Mutations in a minibinder against a Paenibacillus WG repeat-containing protein

The binder covers a largely hydrophobic surface on a WG repeat-containing protein from Paenibacillus, where strands and adjoining loops present aromatic rings and leucine side chains. The binder has 69 residues and meets this surface with its second and third helices. All structures and binding outcomes here are computational predictions, and none is a measurement.

Target sequence, possibly one domain of the protein: MSGEFVIPPKYYQVKEFSEGLAGTRKKKGGKWGYVDSSGKEVIKYKYQSVWVFENGVAPFENKDKYGYMNKEGNHIWNNVFSTASEFKNGLGLVTYNGEWGYVDGQGNWVYKLKNFNLLH

Starting binder sequence: MIEEFIERSEKEAKELVGQLEDKAIAGIMSAMYNGAVEYYKEGKYKSDEEYMEDVEELLDFIKFVIENQ

Predicted starting complex, target first:
């Protein structure tokens, strides 16, 4: 028994814990951040939406665009994507300027579907 | 040669899209394929080779999505 006292913040919504962090918001319509398993705020409440961490990376939404952050809350990718998936196998599936591709957790494009801008 | 490509690529596109677990992604990939087909039928590709290259790129991308889903 650790003897720790936890004073949990009141949450309106808490997402699933993954890799030791869970997305939370304190009120309906409020901004999202992340807490650890003890309820300590690790990433500040400033995002429109957040998702679960996989392979050390989580997508976030801000200013109506998507990006990726690491577990310290640092942006691997700023909010530039039109869509962004949760990471699987170290990769995220994204769209940028109508183009599909995969990005990794080191700020690199891994695969781009080039020249396929046929919007009908 | 182009006629054989059209026949094979249509079959392959159906098979690959059917393997996509995310229905929204499957719908978008299908729409991109159908868009390329319509663009070709409208005579808007510069050559048969340009059309075939676009379709092959899309099919290869769908295979990569399947491998990583």
């Amino acid at each position: 028994m650790s003897g720790e006292f936890v004073i949990p913040p009141k949450y309106y919504q808490v997402k699933e814990f993954s890799e030791g962090l869970a997305g939370t918001r304190k009120k309906k319509g409020g901004k999202w951040g992340y807490v650890d398993s003890s309820g300590k705020e690790v990433i500040k409440y400033k995002y429109q939406s957040v998702w679960v961490f996989e392979n050390g990376v989580a997508p976030f939404e801000n200013k109506d665009k998507y990006g990726y952050m690491n577990k310290e809350g640092n942006h691997i990718w700023n909010n530039v994507f039109s869509t962004a998936s949760e990471f699987k196998n170290g990769l995220g599936l994204v769209t940028y300027n109508g183009e599909w591709g995969y990005v990794d957790g080191q700020g690199n494009w891994v695969y781009k579907l080039k020249n396929f801008n046929l919007l009908h | 040669m182009i006629e054989e490509f059209i026949e094979r690529s249509e079959k392959e596109a159906k098979e690959l899209v059917g393997q996509l677990e995310d229905k929204a992604i499957a719908g978008i990939m299908s729409a991109m394929y159908n868009g390329a087909v319509e663009y070709y039928k409208e005579g808007k590709y510069k050559s048969d080779e340009e059309y075939m290259e676009d379709v092959e790129e899309l099919l290869d991308f769908i295979k990569f999505v399947i491998e990583n889903q």

At the outset, the binder's second helix lies against target Trp100, Phe116 and Leu118. The third shares Trp100 and Phe116 and extends over target Leu91, Gly101, Tyr102, Tyr111 and Leu113. Every mutation is made in the binder, on the current lead, which is initially the starting design.

The first trial pairs Glu57Tyr with Asp60Tyr. Both acids sit on the third helix, Glu57 grazing target Leu113 and Lys114, and Asp60 grazing Tyr111. When the tyrosines are introduced, the predicted complex is far weaker. No reliable pose emerges. Two large rings may crowd the rim of the interface, though their effects cannot be separated.

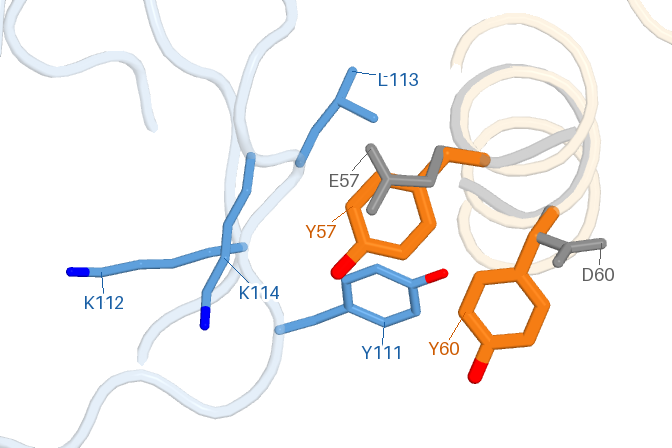
Glu57Tyr and Asp60Tyr overlaid on the earlier pose near target Tyr111, Leu113 and Lys114, with old side chains gray, new ones orange and target residues blue. Only one of the repeated predictions is pictured each time, with dashes for its possible hydrogen bonds; the discussion ignores those that don't recur across predictions.

The next trial combines Tyr39Phe, on the second helix against target Leu118, with Leu58Thr, on the third against Phe116. The variant is predicted to engage the target about as strongly as the current lead, and is not kept. Phe39 rests on target Phe116, Asn117 and His120, while Thr58 hydrogen bonds to Asn115. Binder Tyr45 gains contact with Phe116 as Met32 loses it, and binder Asp54 hydrogen bonds to the backbone of Phe116 and Asn117. The new contacts may simply offset the lost packing.

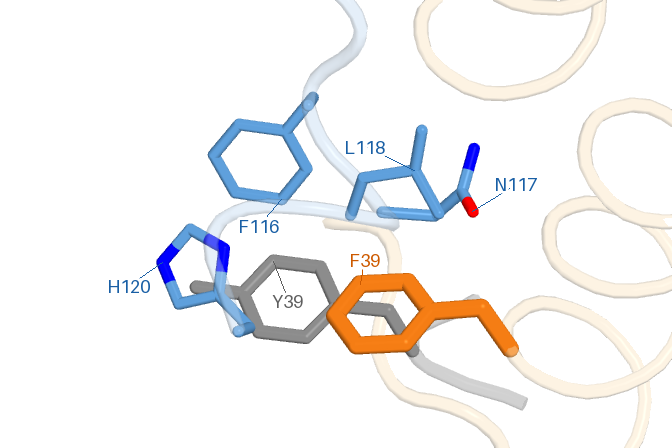
Tyr39Phe beside target Phe116, Asn117, Leu118 and His120.

Ile28Phe and Phe61Leu are tested together. Ile28, on the second helix, lies on target Trp100, while Phe61, on the third, nestles among Trp100, Gly101, Tyr102, Tyr111 and Leu113. Predicted affinity worsens sharply, and the variant cannot be placed with confidence. Leucine may underfill the space the ring occupies, but added bulk at position 28 could also be responsible.

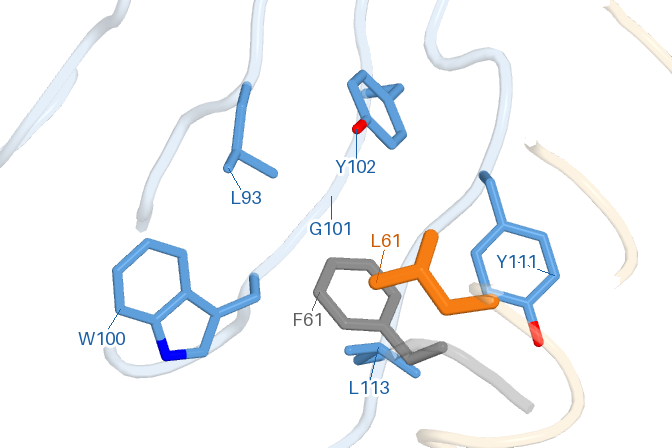
Phe61Leu among target Leu93, Trp100, Gly101, Tyr102, Tyr111 and Leu113.

Leu58Ile alone reshapes a side chain that leans on target Phe116. With this mutation, computed binding comes out weaker than for the current lead, and the pose is uncertain. The two residues are equally large, so shape probably matters. Branching near the backbone is an incomplete explanation, since threonine shares it and is tolerated alongside Tyr39Phe.

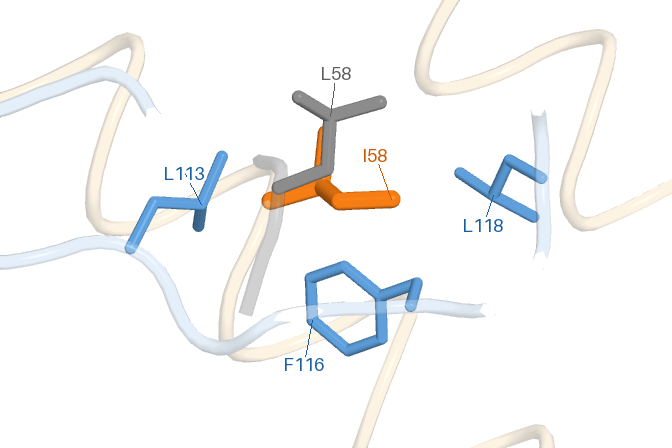
Leu58Ile near target Leu113, Phe116 and Leu118.

Glu57Asn shortens and neutralizes the side chain that skims target Leu113 and Lys114. The binder is predicted to be on par with the current lead, which stays. Asn57 makes the same light contacts, suggesting that the negative charge contributes little despite the nearby lysine.

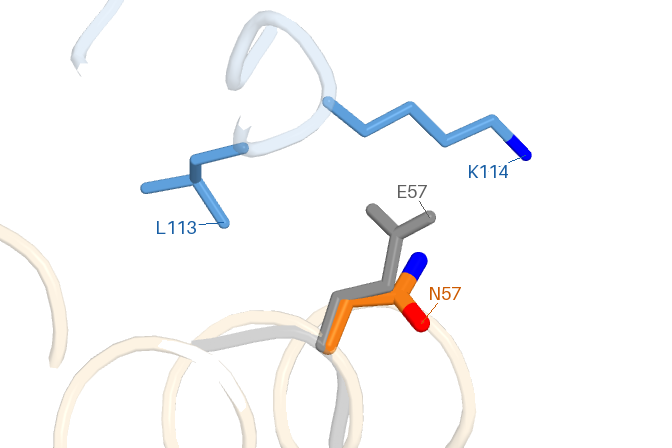
Glu57Asn beside target Leu113 and Lys114.

Gln69Trp changes the binder's C-terminal residue, which only brushes target Lys88. When it is introduced, the modelled complex is much weaker and has no dependable pose. The slight original contact does not explain so large a loss.

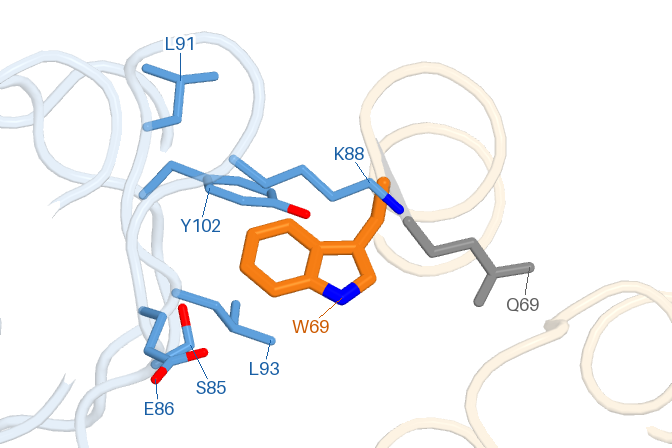
Gln69Trp near target Lys88, Leu91, Leu93 and Tyr102.

Leu58Asn and Val65Ile alter two third-helix residues, which rest on target Phe116 and Tyr102 respectively. This variant is expected to engage the target far less strongly than the current lead, and its placement is unresolved. Asparagine is a poor hydrophobic partner for a ring, and isoleucine adds rigid bulk, so either could be the cause.

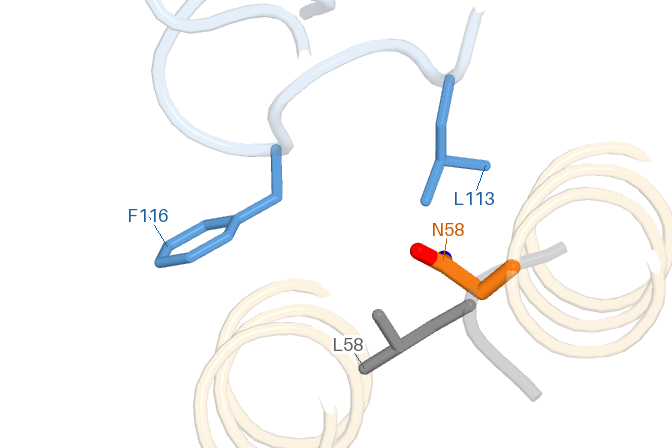
Leu58Asn near target Leu113 and Phe116.

Val65Leu enlarges the residue against target Tyr102 by one carbon. Predicted affinity falls steeply, with no trustworthy pose. The forked end of leucine may fit badly against the tyrosine, even though the side chain remains hydrophobic.

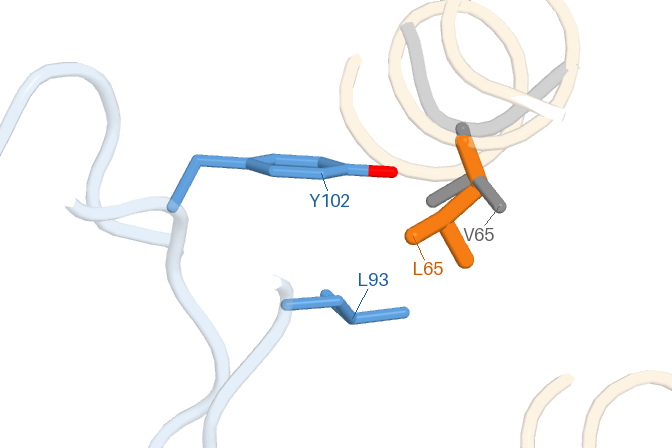
Val65Leu overlaid on the earlier pose beside target Leu93 and Tyr102.

Tyr45Val and Asp60Phe come as a pair. Tyr45, in a binder loop, just reaches target Leu118, and Asp60 just reaches Tyr111. With both, computed binding comes out about equal to that of the current lead, which is retained. Val45 makes no lasting contact, while Phe60 settles against Tyr111. A ring can therefore fit at position 60, although any gain may be cancelled by the loss at 45.

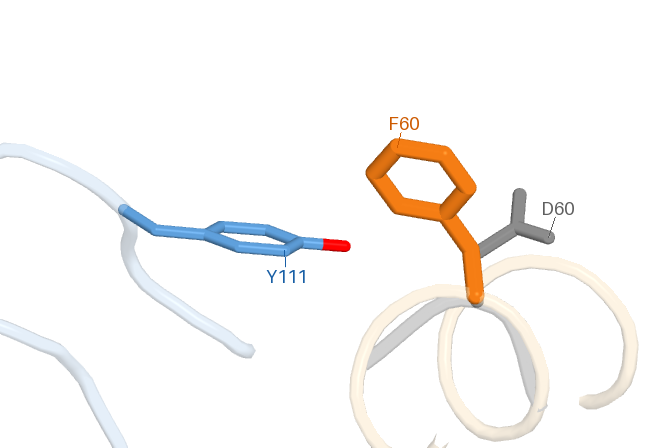
Asp60Phe beside target Tyr111.

Phe61Met puts a flexible chain in place of the ring that sits among target Trp100, Gly101, Tyr102, Tyr111 and Leu113. The binder is predicted to be far looser than the current lead, and no convincing pose is found. Methionine is hydrophobic too, so this pocket probably depends on the breadth and flatness of the ring.

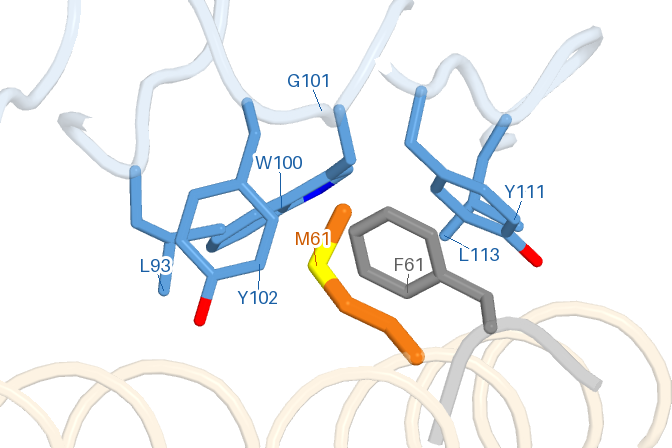
Phe61Met among target Leu93, Trp100, Gly101, Tyr102, Tyr111 and Leu113.

Met29Phe replaces a flexible second-helix side chain lying on target Trp100. When it is introduced, the predicted complex is tighter, and the variant becomes the current lead. Phe29 keeps the Trp100 contact, while binder Asn68 no longer rests on Tyr102. A flat, rigid ring plausibly covers the tryptophan better than methionine does.

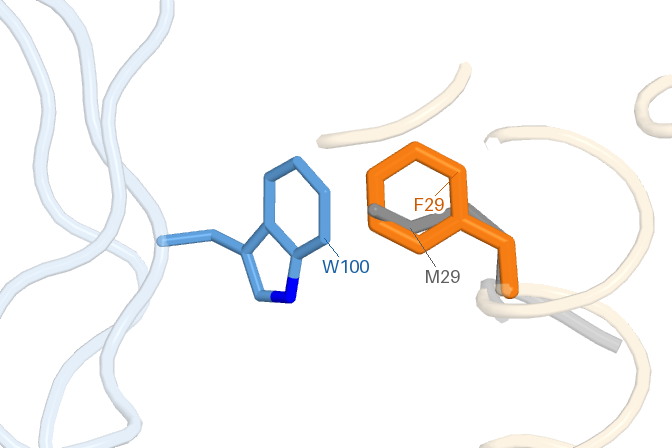
Met29Phe against target Trp100.

The following trial joins Ala24Asp with Glu57Ser. Ala24, on the second helix, has no regular contact with the target, and Glu57 skims Leu113 and Lys114. The variant is predicted to engage the target more strongly than the current lead, and both mutations are carried forward. Asp24 also stays clear of the target, and Ser57 only brushes Leu113. These contacts do not explain the gain, and neither mutation can be credited alone.

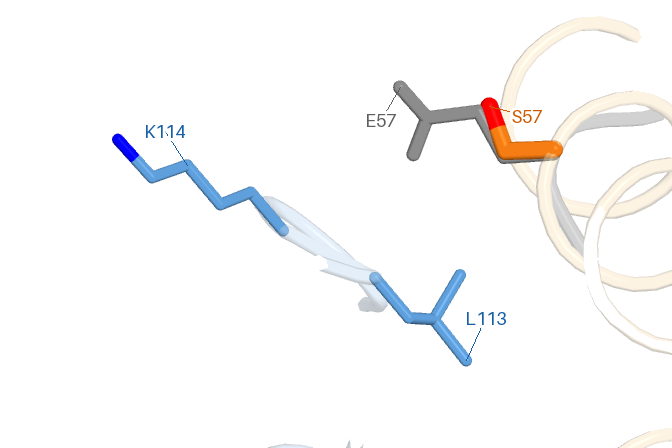
Glu57Ser beside target Leu113 and Lys114.

Leu58Ile returns, now with Glu67Leu, both on the third helix. Leu58 leans on target Phe116, and Glu67 lightly touches Asn89. Predicted affinity worsens greatly. Ile58 still meets Phe116, but Leu67 has no lasting contact and binder Met32 loses its hold on Trp100. Isoleucine may disturb the way the two helices sit on the target, in keeping with its earlier result, though the mutation at 67 could add to the loss.

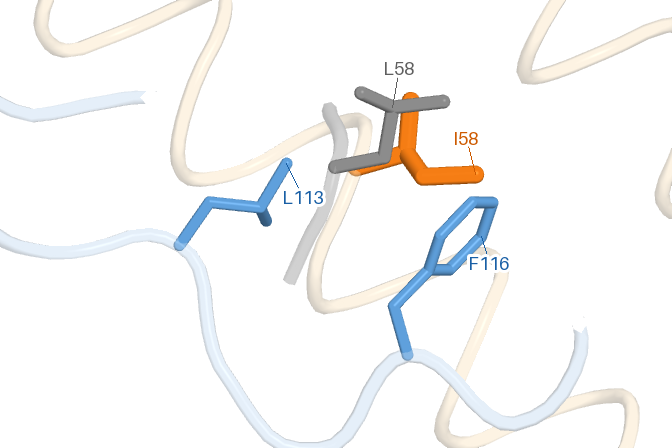
Leu58Ile beside target Leu113 and Phe116.

Ile28Thr and Val65Met change residues lying on target Trp100 and Tyr102 respectively. With the pair, computed binding comes out stronger, and this variant takes over as the current lead. Thr28 now only grazes Trp100, while Met65 keeps the contact with Tyr102. Unbranched methionine may bend to fit where leucine does not, and Phe29 may make close packing at 28 less necessary. The trial does not separate the two effects.

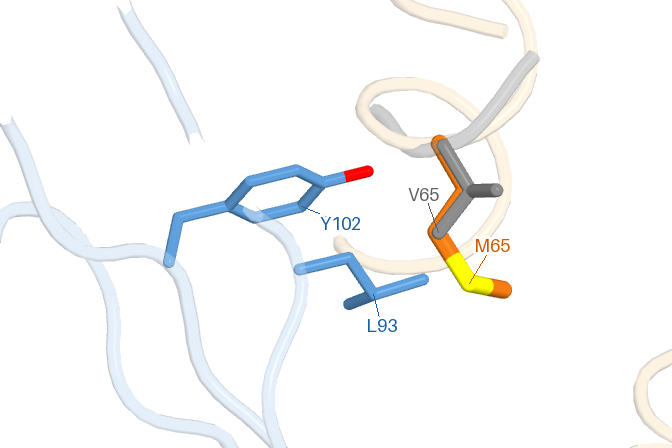
Val65Met beside target Leu93 and Tyr102.

Ala36Lys lengthens a small second-helix residue that sits against target Phe116. The binder is expected to be much looser than the current lead, and its pose is unsettled. A long, charged side chain probably finds neither room nor a suitable partner where a methyl group meets the ring.

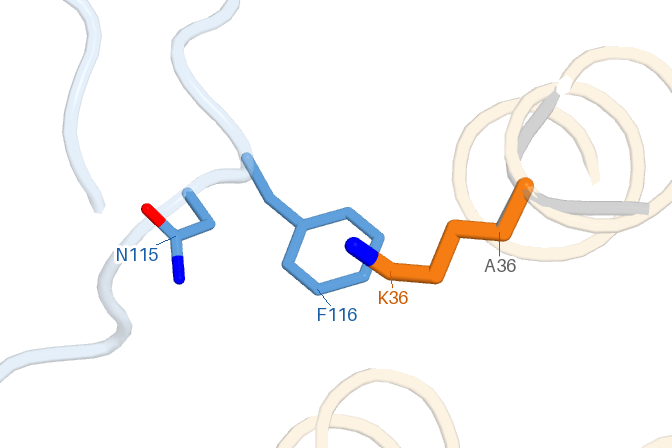
Ala36Lys overlaid on the earlier pose near target Asn115 and Phe116.

Phe29Lys exchanges the ring on target Trp100 for a positively charged chain. When it is introduced, the modelled complex is far weaker, with no reliable placement. Lysine can pair favorably with tryptophan in other settings, but here it likely gives up hydrophobic cover that methionine and phenylalanine both supply.

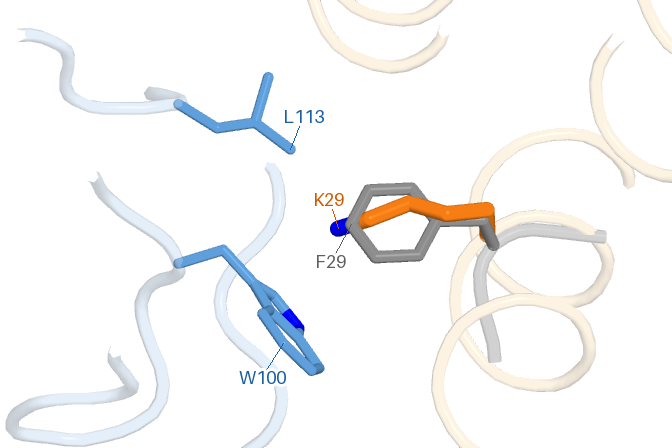
Phe29Lys overlaid on the earlier pose near target Trp100 and Leu113.

Phe61Ile is combined with Met65Trp. In the current lead, Phe61 touches target Leu93 as well as Trp100, Gly101, Tyr102, Tyr111 and Leu113, and Met65 rests on Tyr102. The variant is predicted to engage the target far less strongly, and it cannot be positioned with confidence. Losing the ring at 61 fits the earlier results there, but tryptophan may also be too bulky at 65.

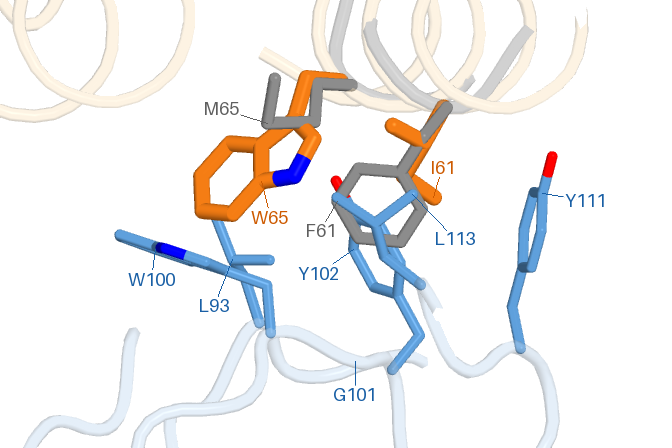
Phe61Ile and Met65Trp overlaid on the earlier pose among target Leu93, Trp100, Gly101, Tyr102, Tyr111 and Leu113.

The best design overall carries Ala24Asp, Ile28Thr, Met29Phe, Glu57Ser and Val65Met. It is predicted to bind far better than the starting design, and its interface is modelled with confidence.

Final binder sequence: MIEEFIERSEKEAKELVGQLEDKDIAGTFSAMYNGAVEYYKEGKYKSDEEYMEDVESLLDFIKFMIENQ

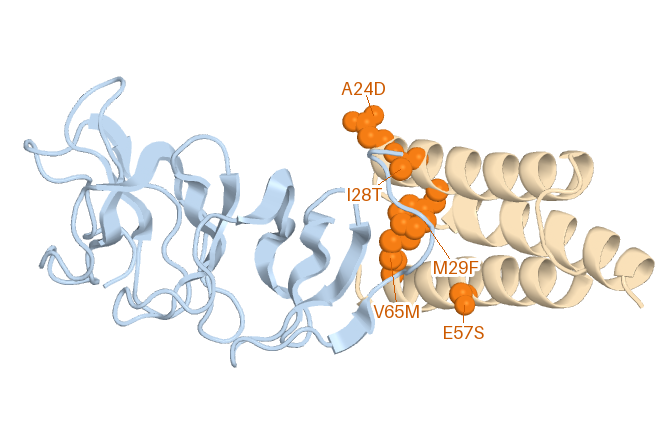
The whole final complex, with the target pale blue, the binder pale orange and side chains that differ from the start shown as orange spheres.

The predictions favor a binder that covers this target's aromatic rings with closely fitted hydrophobic side chains. Binder Phe61 is central, lying among target Leu93, Trp100, Gly101, Tyr102, Tyr111 and Leu113, and every variant lacking it fares much worse. Target Trp100 is best served by phenylalanine at binder position 29, with Met32 alongside. Target Phe116 is enclosed by binder Met32, Ala36, Asp54 and Leu58, where the models favor keeping 36 small and 58 a leucine. Binder Phe64 covers target Leu91, Tyr102 and Tyr111, though it is never varied, and a slender methionine at 65 fits against Tyr102. At the rim, binder position 57 accepts small polar residues.

The predictions argue against lysine at 29 or 36, aliphatic replacements at 61, isoleucine at 58, leucine at 65 and tryptophan at the C-terminus. Extra rings around the edge bring no computed gain in the combinations tried, and even swaps between similar hydrophobic residues deserve caution at the center.